# Side-chain replacements in a minibinder against an AraC-type domain

The starting design was a 63-residue minibinder with a four-stranded sheet, directed at an AraC-type arabinose-binding/dimerisation domain-containing protein from Flavobacteriales.

Target sequence: MKAFRIQNDKNGNSYFEEGTLPEYFDFHSERFIIQTKIEEYQKHQHQAPRYQYVITLKGKLKFTTSDDKHFIIEPGILLIAKDTAGEGHSWEIIDGNEWHRIYIVPNQNAPDGFIPDN

Starting design: MSRVRIYQSPNGSVLLVVIQRGDRALLVQITRDRDTGTYTVELEEPDAETAMREVEEILRRAQ

Computed backbone of the complex, before any changes:
């Protein structure tokens, strides 16, 4: 299944890569958070509050990185958000008005499992 | 502390996420319908042993 990873570049911009995770991947986490609330400030440029995996349960969103490129998130597409500094990213709900998601916070600085398409 | 396991079926039709703390689990199942392109999302809170048996069965069905 498809995944996207957001990171910061040397200049503090956010950028993303398209890729996948392995057919099986595991890690230890500090916590997870199920959220349905729409945070209006996140529709504007903001940093990931922490390194986290994002599992979308409902919604279709356009994420825009500070280099002005975008990608689409919907159920079945994994997001790895690591742009915890710099300019950040924004998102817009492009189908309906809901985004139900799980944030999973890893507790170790281990490889994130992301395999870039290139 | 939790252990998170992420599975993808070989045909790419199913994503499973198991978040386990002790003997309890949250099982997230996301299935893509190939004919319509729609998603079904199911959440369960089984015990960890049941979750792992369900994962094996779901992956077996998904070829």
């Amino acid at each position: 299944m498809k995944a996207f990873r957001i990171q910061n570049d040397k200049n503090g911009n956010s950028y993303f890569e398209e890729g996948t995770l392995p057919e099986y991947f595991d890690f230890h986490s500090e916590r997870f958070i199920i959220q349905t609330k729409i945070e209006e400030y996140q529709k504007h440029q903001h940093q990931a509050p922490r390194y986290q995996y994002v599992i979308t349960l409902k919604g279709k969103l356009k994420f825009t990185t500070s280099d002005d490129k975008h990608f689409i998130i919907e159920p079945g597409i994994l997001l790895i958000a690591k742009d915890t500094a710099g300019e950040g990213h924004s998102w817009e709900i492009i189908d309906g008005n809901e985004w139900h998601r799980i944030y999973i916070v890893p507790n170790q600085n281990a490889p994130d499992g992301f395999i870039p398409d290139n | 502390m939790s252990r998170v396991r992420i599975y993808q079926s070989p045909n790419g039709s199913v994503l499973l996420v198991v978040i386990q703390r002790g003997d309890r689990a949250l099982l997230v199942q996301i299935t893509r319908d190939r004919d319509t392109g729609t998603y079904t999302v199911e959440l369960e809170e089984p015990d960890a042993e049941t979750a792992m048996r369900e994962v094996e069965e779901i992956l077996r069905r998904a070829q």

The binder's first strand paired with the target through backbone hydrogen bonds running from target Glu23 to Ser29. Its other strands laid side chains across a largely hydrophobic surface that included target Phe32, Ile55, Leu57 and Ile104, and reached the target loop at Glu74, Pro75 and Gly76.

All structures and effects described here are model predictions, and none was tested by experiment. Each mutant was made from, and compared with, the working design, the best sequence up to that point.

## 1. I6L

I6L was predicted to stabilize the complex. In the first strand, binder Ile6 had contributed only backbone hydrogen bonding to target Phe25. Leu6 kept this and also packed against target Met1, Phe25 and Phe27. Leucine branches farther from the backbone than isoleucine, which probably helped it reach this hydrophobic patch. The mutant became the working design.

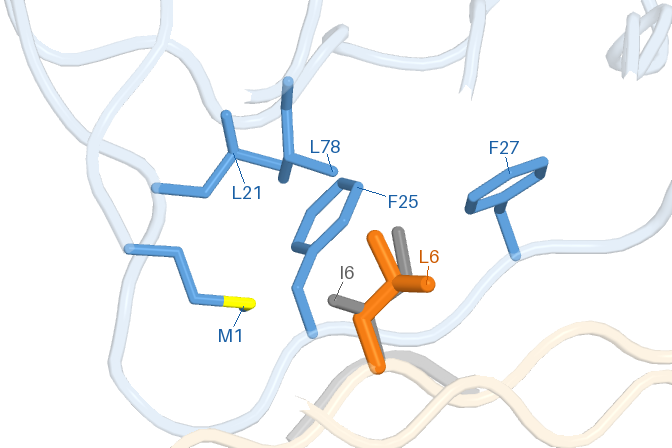
I6L near target Met1, Phe25 and Phe27, with the old side chain in gray, the new one in orange and target residues in blue. Each close-up shows one of several predicted models, with close polar atoms joined by dashes; only those that persist from model to model count as bonds in the text.

## 2. L6I/Y39E

L6I/Y39E underperformed in silico and was discarded. Restoring isoleucine removed the packing on target Met1, Phe25 and Phe27. In the fourth strand, Glu39 lost the tyrosine's contact with target Gly76 and placed a negative charge near target Glu74. Repulsion may have added to the cost, although undoing I6L could have been enough alone.

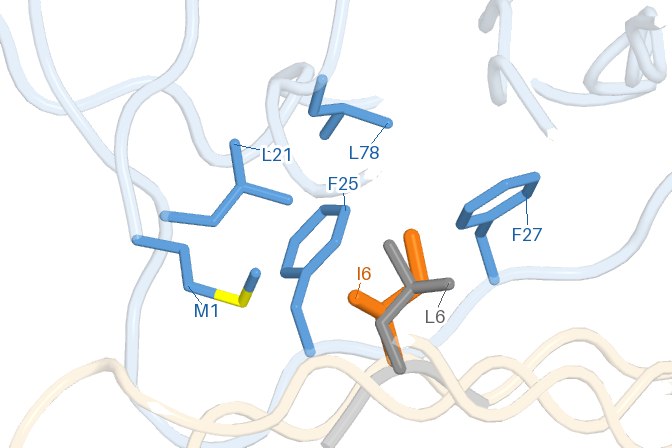
L6I beside target Met1, Phe25 and Phe27.

## 3. Q8F/I30Y

Q8F/I30Y left predicted binding about the same, so it was not adopted. Phe8 kept the strand pairing with target Glu23 but lost the glutamine's hydrogen bond to the backbone of target Met1. In the third strand, Tyr30 gained a hydrogen bond to the backbone of target Thr56 and contact with Gly76. A loss and a gain may have cancelled, but neither replacement was tried separately.

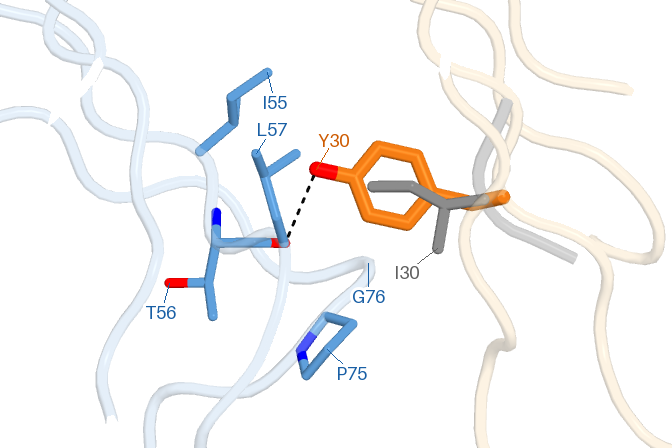
I30Y among target Ile55, Thr56, Leu57, Pro75 and Gly76.

## 4. P10S

Predicted affinity was essentially unchanged by P10S. Proline and serine alike only grazed target Glu23 from this binder loop, suggesting that the position mattered little to the interface. The working design kept Pro10.

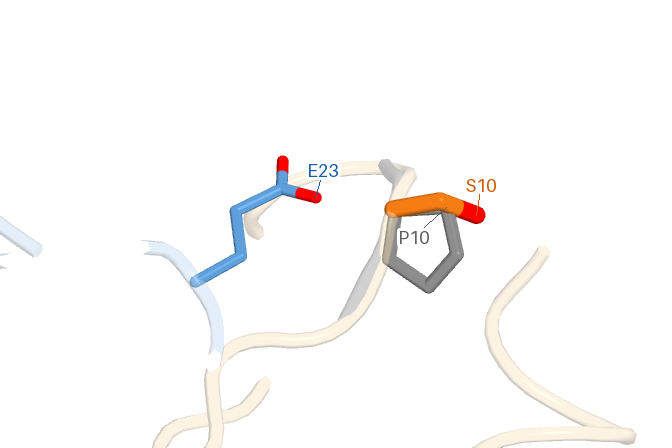
P10S next to target Glu23.

## 5. Y7S

Y7S was predicted to bind worse and was dropped. Ser7 still touched target Tyr24 from the first strand, but binder Arg5 lost its contact with that residue. A small polar side chain probably could not replace the broad surface that one aromatic ring offers another.

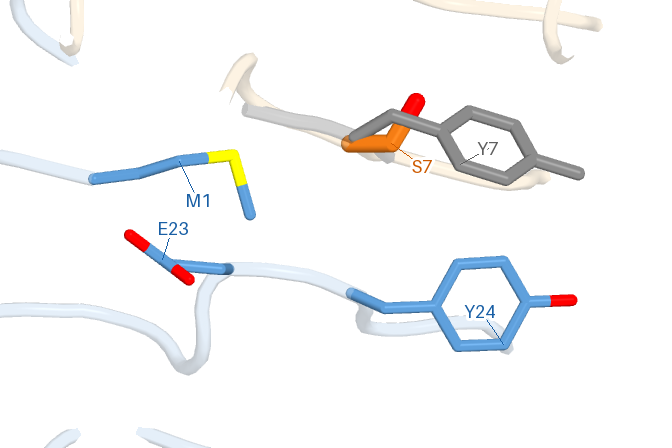
Y7S with target Met1, Glu23 and Tyr24.

## 6. R3E/Y39F

R3E/Y39F performed about as well as the working design in silico and was not kept. Glu3 made no lasting target contact, whereas Arg3 had formed a salt bridge with target Asp26 and packed on His28. The binder also adopted a different pose, with Phe39 leaving the Glu74 loop to lie along target Ser29 to Phe32. The result therefore said little about either replacement in the original arrangement.

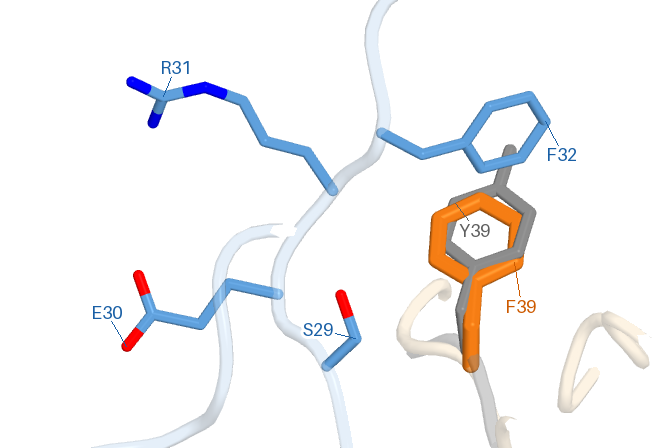
Y39F near target Ser29, Glu30, Arg31 and Phe32, with the old binder superposed on the new pose.

## 7. R3L

With R3L, predicted binding held steady. Leu3 preserved the first strand's packing against target His28 but could not form the salt bridge to Asp26. That ion pair thus appeared dispensable, perhaps because water competes well for surface charges. With no gain, Arg3 stayed.

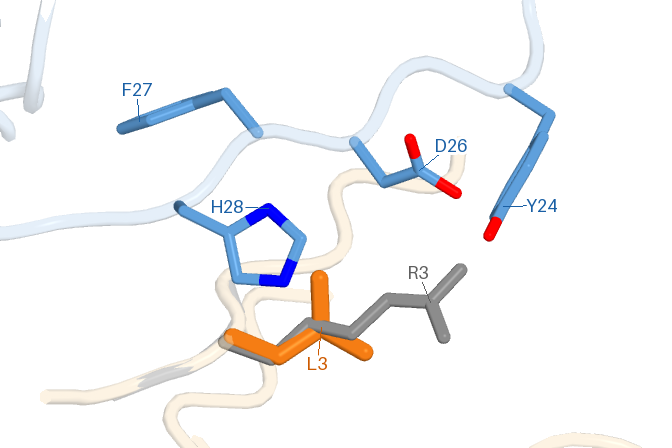
R3L alongside target Asp26 and His28.

## 8. Q8Y

Predicted affinity fell sharply with Q8Y, which was rejected. Tyr8 packed on target Met1 and Glu23 and maintained the strand pairing, but the hydrogen bond to the Met1 backbone disappeared, as did binder Arg3's contact with target His28. Losing the glutamine amide plausibly contributed. However, Phe8 had made the same contacts in the neutral Q8F/I30Y mutant, so the size of this drop remained unexplained.

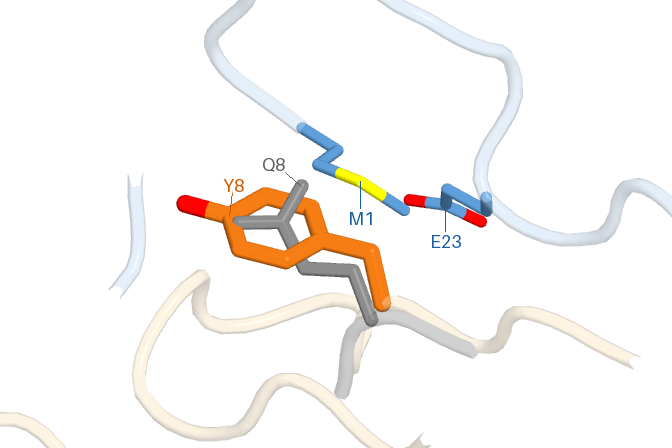
Q8Y beside target Met1 and Glu23.

## 9. I19L/V41I

I19L/V41I was predicted to destabilize the complex severely and was set aside. In the second strand, Leu19 added target Ile102 to its contacts with Phe32 and Ile104. In the fourth, Ile41 held target Leu57 but lost Pro75. Binder Leu26 also came off target Phe32, and binder Arg3 off His28. This surface seemed sensitive to side-chain shape, though the penalty could not be assigned to either replacement.

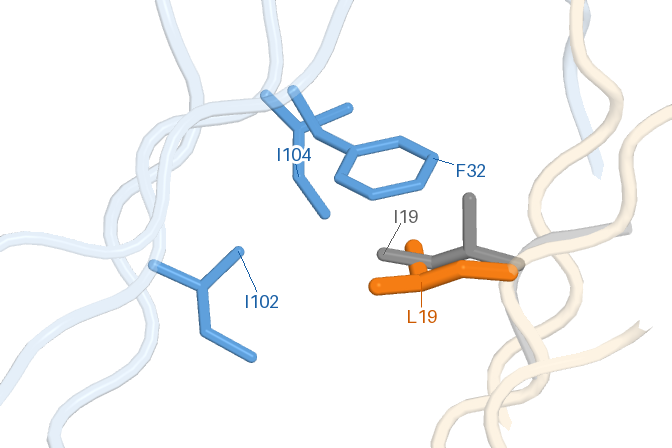
I19L against target Phe32, Ile102 and Ile104.

## 10. L15T

Predicted binding was weaker with L15T, so Leu15 was retained. From the second strand, the leucine had spanned target Met1 and Gly76, while threonine reached only Met1. Binder Ile30 picked up contact with Gly76, but this apparently did not make up for a shorter, more polar side chain at position 15.

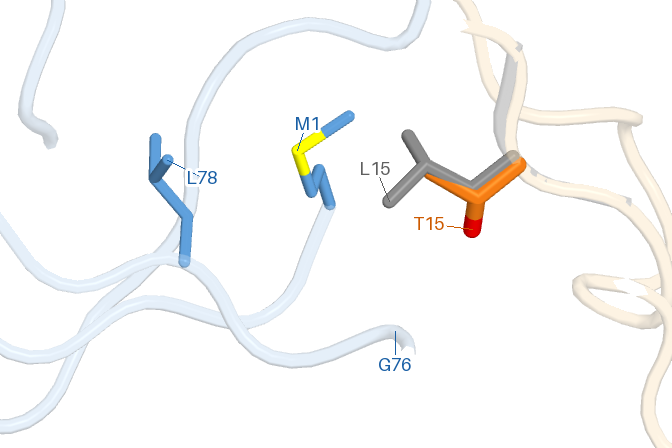
L15T near target Met1, Gly76 and Leu78.

## 11. S9R

S9R underperformed in silico and was not carried forward. Loop residue Ser9 had scarcely contacted target Glu23, whereas Arg9 formed a salt bridge with it, and the neighbouring binder Gln8 and Pro10 also gained contacts. Meanwhile, binder Leu6 lost target Met1 and binder Leu15 lost Gly76. The new ion pair may have come at the expense of more valuable packing.

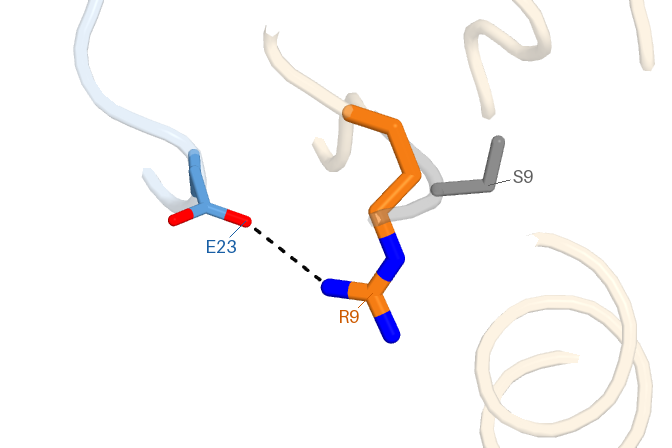
S9R next to target Glu23.

## 12. M1F/L6A

M1F/L6A was predicted to bind far worse and was discarded. Binder residue 1 stayed at the margin of the interface as either methionine or phenylalanine. Ala6 kept its backbone pairing and touched target Phe27, but no longer packed on target Met1 or Phe25. Binder Ile19 also shifted from target Ile104 to Ile102, and binder Arg3 lost His28. Shortening residue 6 was the likelier cause, although it was not tested alone.

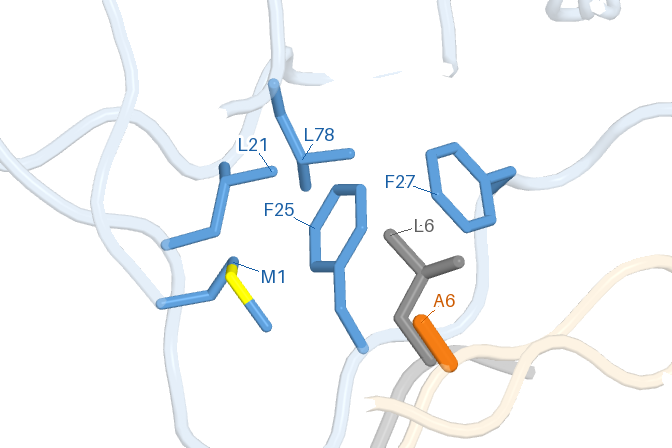
L6A facing target Met1, Phe25 and Phe27.

## 13. S2L/Y7W

S2L/Y7W made no appreciable difference to predicted affinity, and the working design stood. At the start of the first strand, Leu2 kept the backbone bond to target Ser29 and added packing on Ser29 and Arg31. Trp7 lay against target Tyr24 as the tyrosine had, consistent with either aromatic ring serving there.

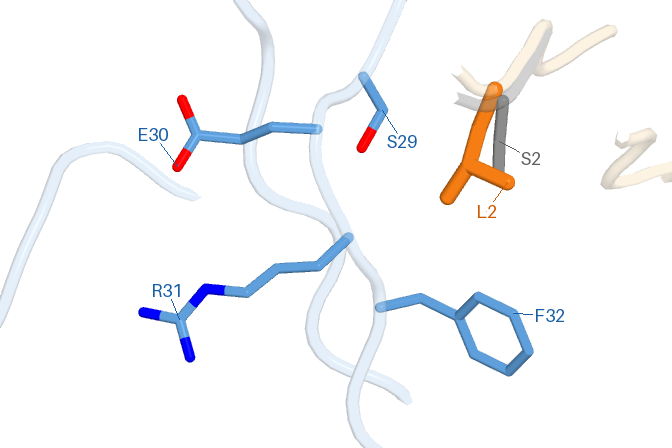
S2L along target Ser29 to Phe32.

## 14. Q8M

Q8M was predicted to destabilize the complex and was rejected. Methionine resembles glutamine in size and packed on target Met1 and Glu23, but it has no amide to hydrogen-bond with the Met1 backbone. This suggested that the polar tip of binder Gln8 mattered, beyond the space it filled.

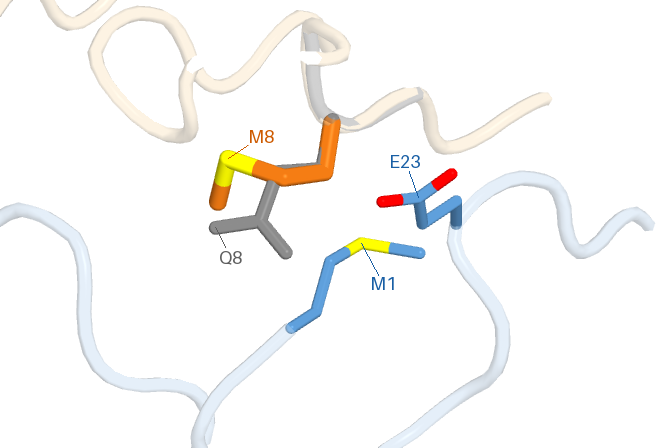
Q8M beside target Met1 and Glu23.

## 15. Y7A

Predicted affinity fell with Y7A, and Tyr7 remained in place. Ala7 only brushed target Met1, Glu23 and Tyr24, giving up the ring's packing on Tyr24. Together with the serine and tryptophan mutants, this pointed to a preference for a large aromatic side chain.

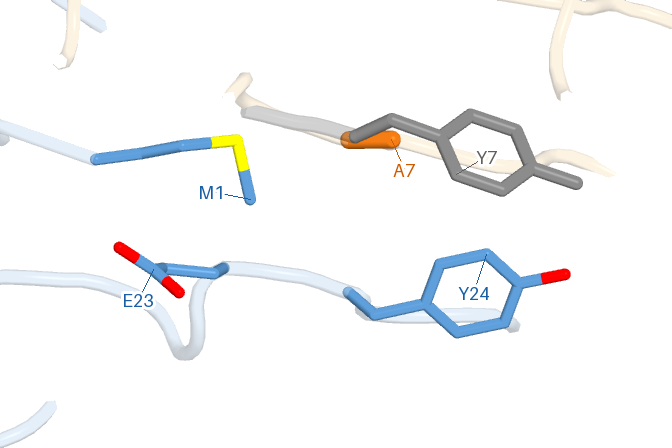
Y7A with target Met1, Glu23 and Tyr24.

## 16. Y39R/E44R

Y39R/E44R outperformed the working design in silico and replaced it. Arg39 continued to pack on target Glu74 and Pro75, and added a salt bridge to Glu74 and a hydrogen bond to the Pro75 backbone. Binder Ile30 took over contact with target Gly76. Residue 44, also in the fourth strand, had no persistent target contact before or after. Arg39 was therefore the more plausible source of the gain, though an indirect effect of Arg44 could not be excluded.

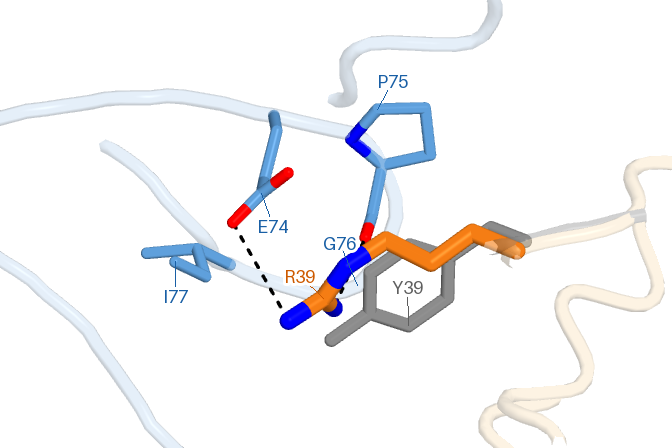
Y39R at the target loop of Glu74, Pro75, Gly76 and Ile77.

## 17. S2L/E54R

Predicted binding was little changed by S2L/E54R, which was not adopted. Leu2 retained the backbone bond to target Ser29 and packed on Ser29, Arg31 and Phe32, while helix residue 54 stayed clear of the target in both forms. As with S2L/Y7W, extra contact at this end of the strand brought no evident benefit.

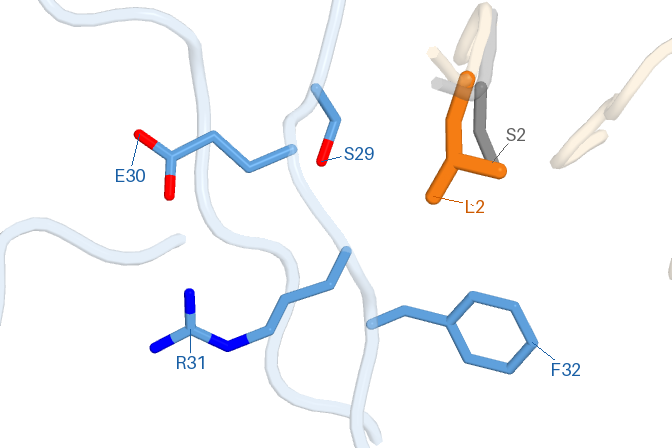
S2L near target Ser29, Arg31 and Phe32.

## 18. R5W

R5W was predicted to bind worse, so Arg5 was kept. Trp5 preserved the first strand's packing on target Tyr24 and Asp26 and added a hydrogen bond to Tyr24, but binder Leu43 lost contact with target Leu57. The bulky ring may have shifted the sheet, or the positive charge near Asp26 may have been missed. The contacts did not settle the cause.

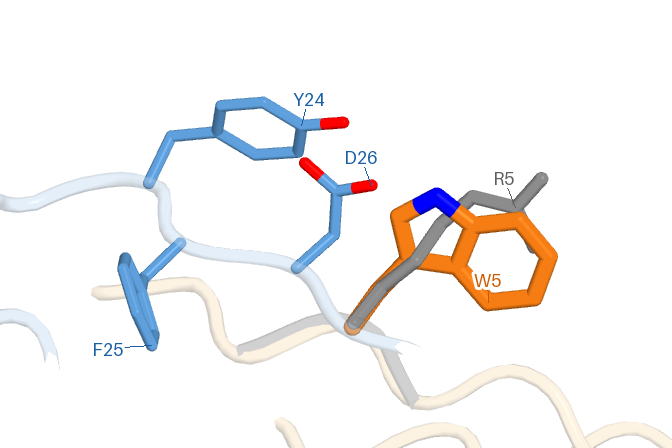
R5W against target Tyr24, Phe25 and Asp26.

## The final design and the target's preferences

The best design carried I6L/Y39R/E44R. Its predicted binding was much stronger than that of the starting design, and its interface was modelled with confidence.

Final design: MSRVRLYQSPNGSVLLVVIQRGDRALLVQITRDRDTGTRTVELREPDAETAMREVEEILRRAQ

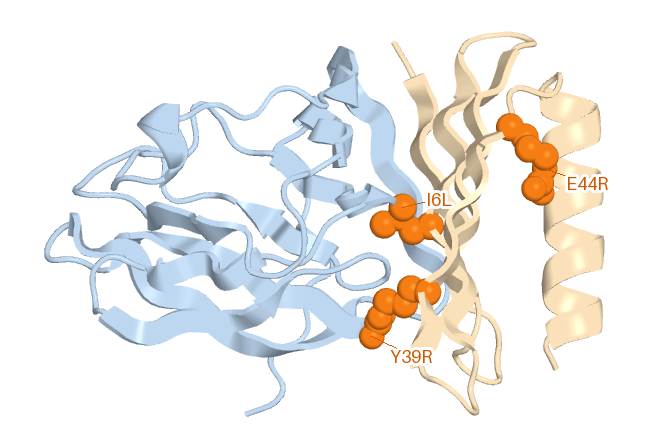
The final complex, with the target in pale blue, the binder in pale orange and the side chains that differ from the start as orange spheres.

The predictions favored a first strand paired with target Glu23 to Ser29 and carrying specific side chains. Leucine suited binder position 6, although of its new contacts only that with target Met1 persisted in the final model. Position 7 preferred an aromatic ring against target Tyr24, position 8 a glutamine bonded to the target Met1 backbone, and position 5 arginine over tryptophan.

Across the sheet, the favored designs kept hydrophobic Leu15 at target Met1 and Gly76, Ile19 at Phe32 and Ile104, and Val41 at Leu57 and Pro75. Binder Val4, Val17, Leu26 and Leu43 also lined the interface but were never varied. At position 39, the evidence from paired replacements favored arginine facing target Glu74.

The predictions argued against small side chains at binder positions 6, 7 and 15, tyrosine or methionine at 8, the combined I19L/V41I replacement, and probably an acidic residue at 39. Positions 2, 3 and 10 tolerated change without gain. Added contacts at positions 5 and 9 coincided with lost packing elsewhere and weaker predicted binding, so new interactions appeared most useful when they left the hydrophobic interface intact.